Edits to a minibinder for an Lcl C-terminal domain-containing protein

The target was an Lcl C-terminal domain-containing protein from Labilithrix luteola.

Target sequence: MMRRTISARLVLLGLVVTLPTLADADADQYVAFNRQDVHITDFHTHLVWDRRVGPVVTFAEATALCAPNARVPTVKELLTLVDETPHPEYDETTGGLVTKMIDRDAFPATPVDAEYWTSSPSSPNYLFTVDFSTGSTATARYNGASLDKRRLRCVRFQK

Starting binder: MERVRDVDDLEPGEKYFIRFRDYRGRRRSGYVIFEEDDGEYVYFSDYETRRRGETQRERVLDLLR

Every structure and every effect on binding described here was computed rather than measured.

Round 1 combined R21E, R24E and V32I, and the variant was expected to be a much weaker binder than the starting design. It could not be placed reliably on the target. Binder R21, in strand 1, had made a backbone hydrogen bond with target R35, while V32, in strand 2, had only grazed target F33. The binder's loop residue R24 had formed salt bridges with target D28, D103 and D105, so reversing its charge was a plausible cause.

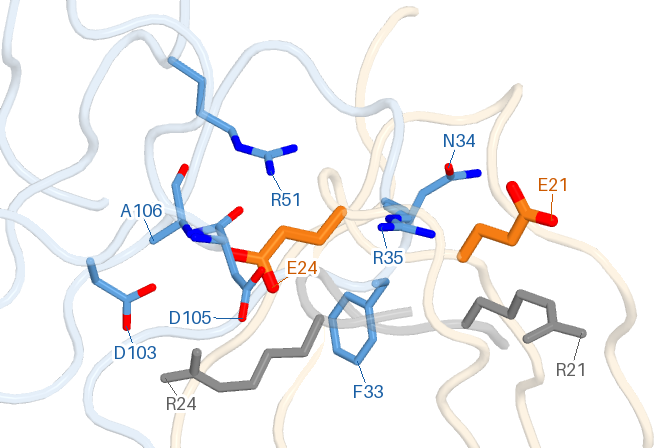
R24E and R21E laid onto the earlier pose near target R35, D103 and D105, with old side chains gray, new ones orange and target residues blue. Each close-up shows one of several predicted models, with close polar atoms joined by dashes; the text counts only contacts that most of the models share.

Round 2 made D22I in strand 1, giving what was expected to be a much weaker binder. Binder D22 had lain near the like charge of target D28, yet replacing it left no dependable pose. The contacts did not explain this.

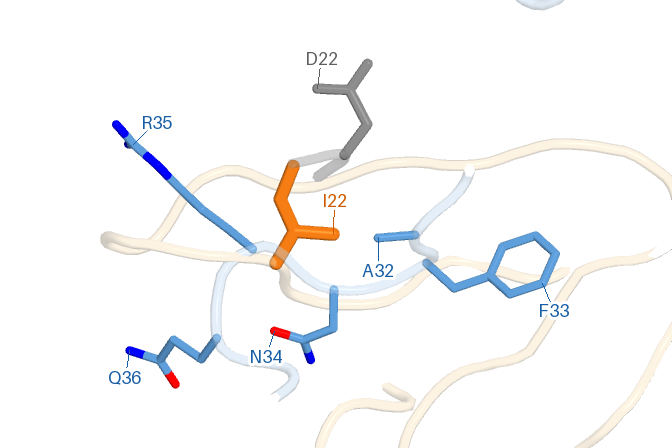
D22I laid onto the earlier pose near target F33, N34 and R35.

With R21E alone, round 3 was expected to bind about as well as the start, which remained the current lead. Binder E21 kept the backbone bond to target R35 and added packing and a salt bridge, without net benefit. This pointed to R24E or V32I as the trouble in round 1.

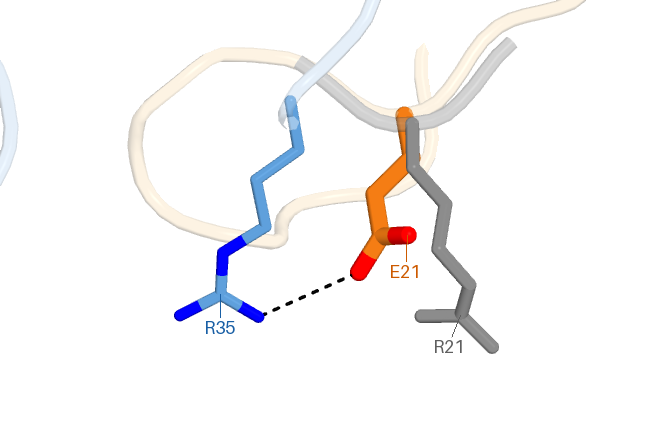
R21E beside target R35.

Round 4 introduced Q56D in strand 4, and the result was expected to be a stronger binder. Binder Q56 had only brushed target Q36, D37 and V38, whereas D56 rested against D37 and made a backbone hydrogen bond to it. The closer fit apparently outweighed the like charges. This became the current lead.

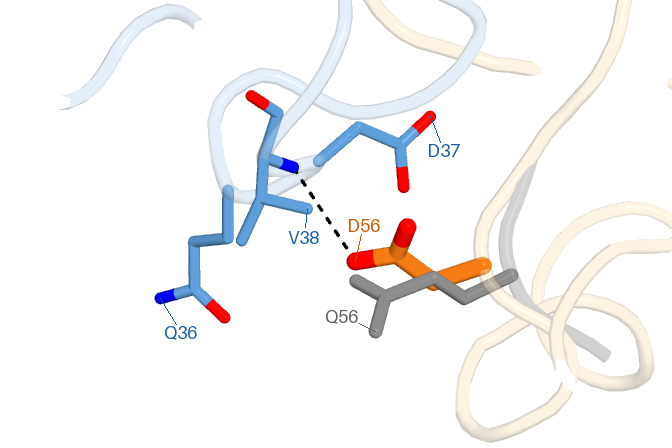
Q56D beside target Q36, D37 and V38.

Round 5 tried D22E, Y23Q and R26A, and a much weaker binder was expected. The binder's loop residue Y23 had nestled among target Y30, V31, I40, D105 and A106, contacts that glutamine gave up. In strand 2, binder A26 lost the salt bridge to target D28, while E22 made only glancing contacts. Losing both ring and charge probably hurt.

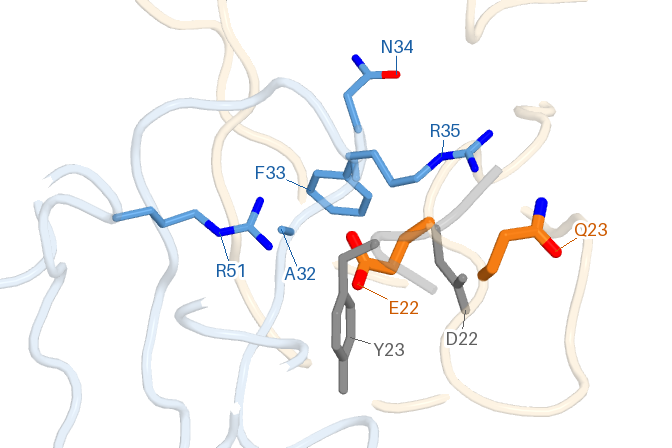
Y23Q and D22E near target F33, N34 and R35, with the old binder laid onto the new pose.

Round 6 brought together R21E, E36R and F44L, yielding what was expected to be a stronger binder. Binder E21 again paired with target R35, and L44, in strand 3, reached target F33, which F44 had not held in the lead. In strand 2, binder R36 gave up a salt bridge to target K159. No edit could be credited alone, and all three entered the current lead.

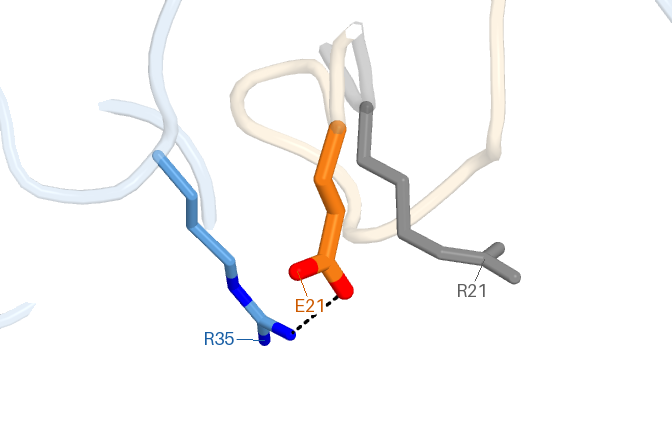
R21E next to target R35.

After E21Y, Y23R and S29Y, the round 7 variant was expected to be a much weaker binder. No reliable pose emerged. The edits removed binder E21's salt bridge to target R35 and the Y23 ring that lay against target Y30 and I40. Binder S29, in strand 2, had been marginal, so the other changes seemed likelier causes.

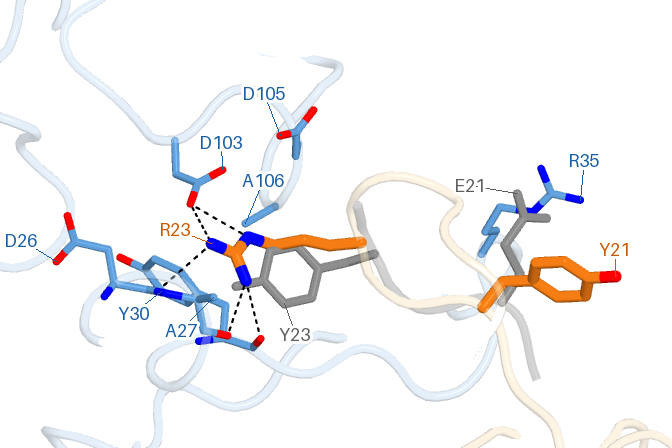
Y23R and E21Y with target Y30, R35, D105 and A106.

Round 8 made I18L, R24K and R51W, and this too was expected to be a much weaker binder. In strand 4, binder R51 had hydrogen-bonded to the backbone of target A25 and D26 and formed a salt bridge with D26. Tryptophan offered only packing, against target L22, V31, F33 and F43. Binder K24 kept target D103 and D105 but lost D28, and L18 slipped from target F33. The lost polar contacts may have mattered most.

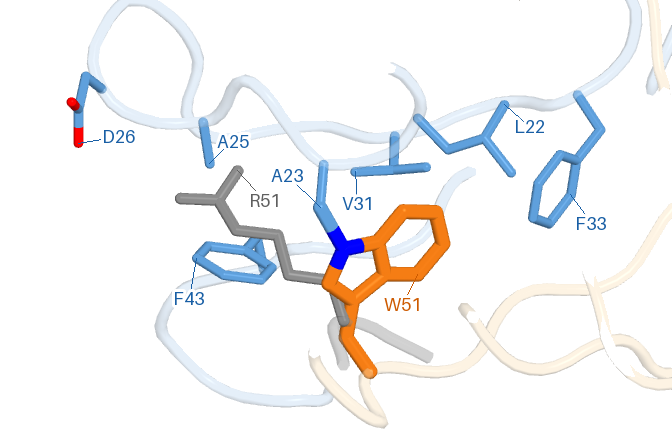
R51W among target L22, D26, V31, F33 and F43.

A weaker binder was expected from round 9, which combined F20I, E21W and R51M. In strand 1, binder I20 preserved contact with target L22 and F33, and W21 kept the backbone bond to target R35 without the salt bridge. Binder M51 retained only target F43, again suggesting that a hydrophobic side chain could not replace this arginine.

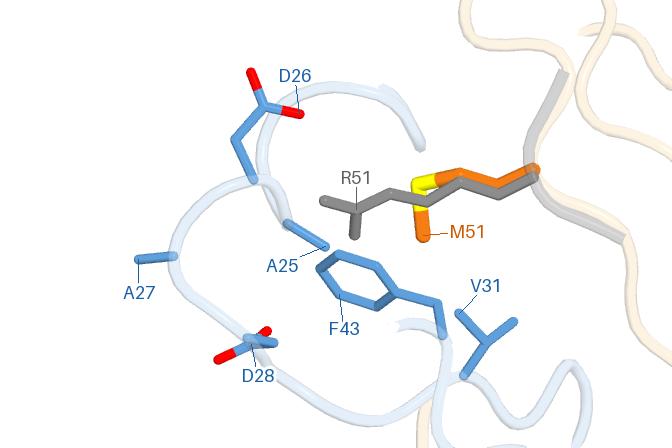
R51M near target D26, V31 and F43.

Round 10 made E54S in strand 4, and the variant was expected to be a much weaker binder. Binder E54 had formed a salt bridge with target R156, which short, neutral serine could not sustain. Binder Y41 and Y43 picked up contacts with R156, but these apparently did not replace the charge pair.

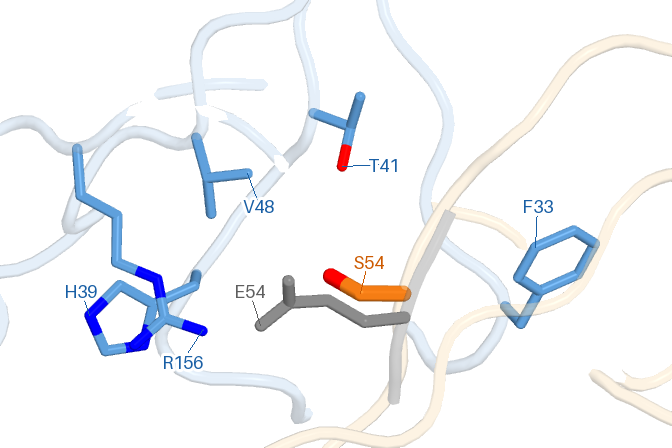
E54S near target F33, T41 and R156.

F20H, R26Y and L44Y followed in round 11, for what was expected to be a much weaker binder. Binder H20 and Y44 both still touched target F33, and H20 bonded to its backbone while losing target L22. Binder Y26 abandoned the salt bridge to target D28, a loss shared with round 5 and a possible cause.

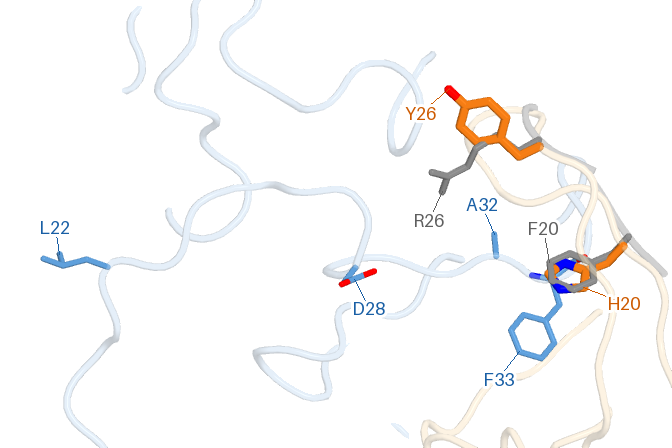
F20H and R26Y with target L22, D28 and F33.

Round 12 tested D56I, which was expected to give a weaker binder. Binder I56 kept the backbone bond to target D37 but lost the snug contact, and binder L63 left target F33. Fit seemed to count for more here than relief of charge repulsion.

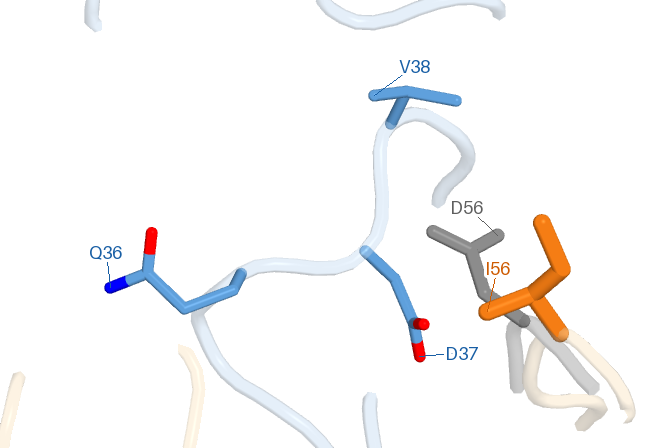
D56I beside target Q36, D37 and V38.

With S29K in strand 2, round 13 was expected to be a stronger binder and became the current lead. Binder S29 had skimmed target T21 and L22, and lysine made no lasting contact. Binder Y23 gained a hydrogen bond to target D28, but the contacts offered no direct explanation.

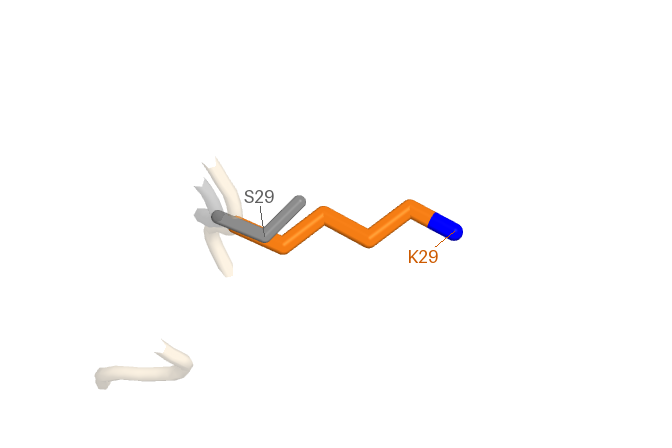
S29K, with no target residue close enough to be drawn.

Round 14 combined I18T, V32I and E54F, and the expectation was a much weaker binder. Binder T18 and I32 both withdrew from target F33. Binder F54 traded the salt bridge with target R156 for packing against H39 and V48, and binder D56 lost its hold on target D37. Any of these losses could have contributed.

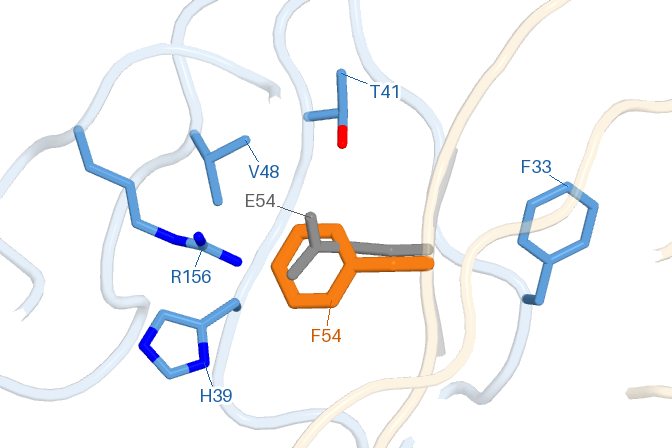
E54F near target H39, V48 and R156.

E54Y alone, in round 15, was likewise expected to make a much weaker binder. The ring leaned on target V48, but the salt bridge to target R156 was gone. Like serine and phenylalanine, tyrosine left that charge without its acidic partner, the likely common cost.

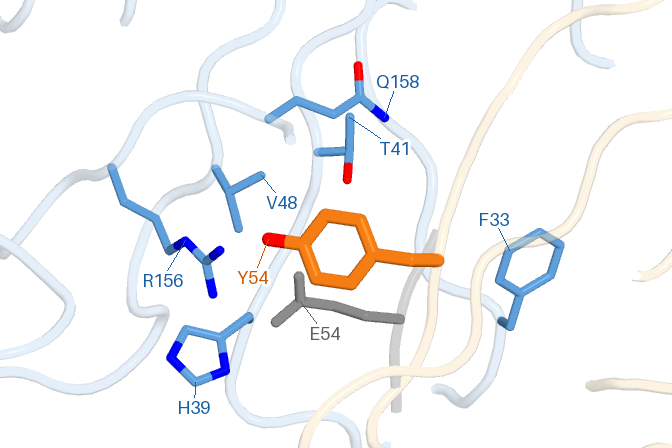
E54Y near target V48 and R156.

Round 16 made Y23H, T55N and R59N, producing what was expected to be a much weaker binder. Binder H23 kept much of the tyrosine's packing but lost its bond to target D28. The hydrogen bond to target D37 passed from binder position 55, in strand 4, to N59, in the helix. The pose shifted and binder I18 and V32 left target F33, so the damage appeared widely spread.

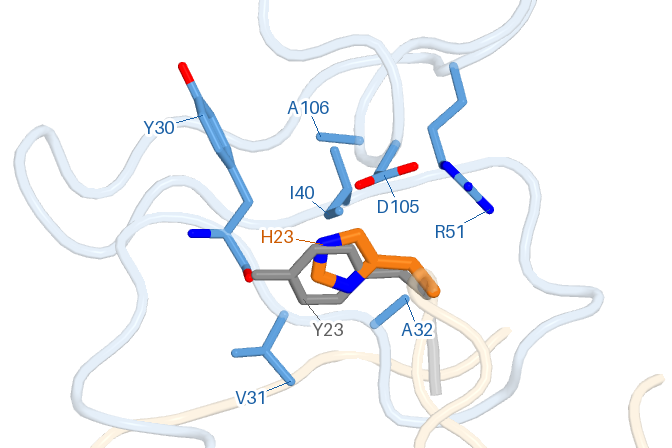
Y23H among target Y30, V31, I40, D105 and A106.

Round 17, with Y23W, V32A and D38S, was expected to be a weaker binder. Binder W23 occupied the same site as tyrosine without the hydrogen bond to target D28. Binder A32 no longer reached target F33, and loop position 38 lost a faint contact with target K159. The salt bridges from binder E21 to target R35 and from binder R24 to target D28 also disappeared, leaving no single clear cause.

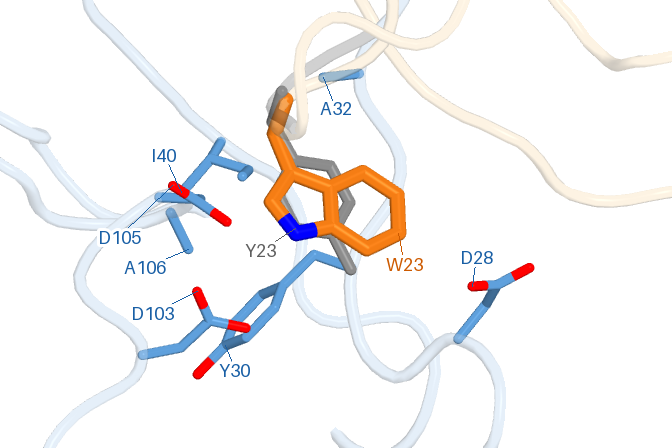
Y23W among target D28, Y30, I40 and D105.

Round 18 introduced D38E, E40S and E54P, and the variant was expected to be a stronger binder. Binder P54 lay against target H39 and I40 and made a backbone hydrogen bond with target F33. It gave up the salt bridge to target R156, but the longer E38 in the binder's loop took that over, joined at R156 by binder Y41. Nearby, binder S40 only grazed target H39. The handover may explain why losing E54 was tolerated here, although no edit was tested alone. All three were kept.

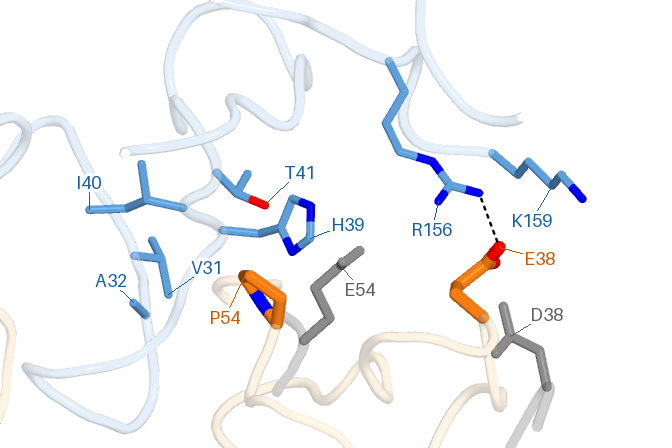
E54P and D38E with target H39, I40 and R156.

That design was the best overall and was expected to be a much stronger binder than the start. It carried R21E, S29K, E36R, D38E, E40S, F44L, E54P and Q56D.

Final binder: MERVRDVDDLEPGEKYFIRFEDYRGRRRKGYVIFERDEGSYVYLSDYETRRRGPTDRERVLDLLR

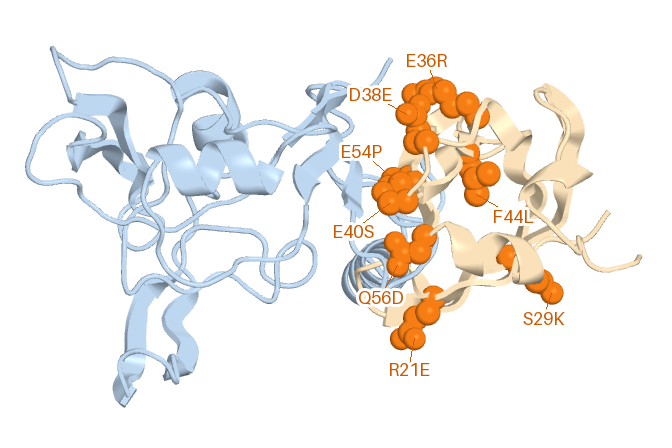
The final complex, with the target pale blue, the binder pale orange and side chains that differ from the start as orange spheres.

The predictions favored a binder that met the target's acidic D26, D28, D103 and D105 with arginines at positions 24, 26 and 51, and that set a tyrosine at 23 against target Y30, I40 and A106. They favored hydrophobic side chains around target F33, supplied by binder F20, V32 and L44. Much of this evidence came from combined edits. Single edits supported lysine at binder position 29, aspartate at 56 beside target D37, and an acidic partner for target R156, provided first by binder E54 and later by E38. Binder position 21 bonded to target R35 through its backbone and accepted either charge.

The predictions disfavored leaving target R156 without that partner, removing the binder's interface arginines, replacing its Y23, or putting isoleucine in place of its aspartate at 22 or 56, even though both aspartates sat near like charges.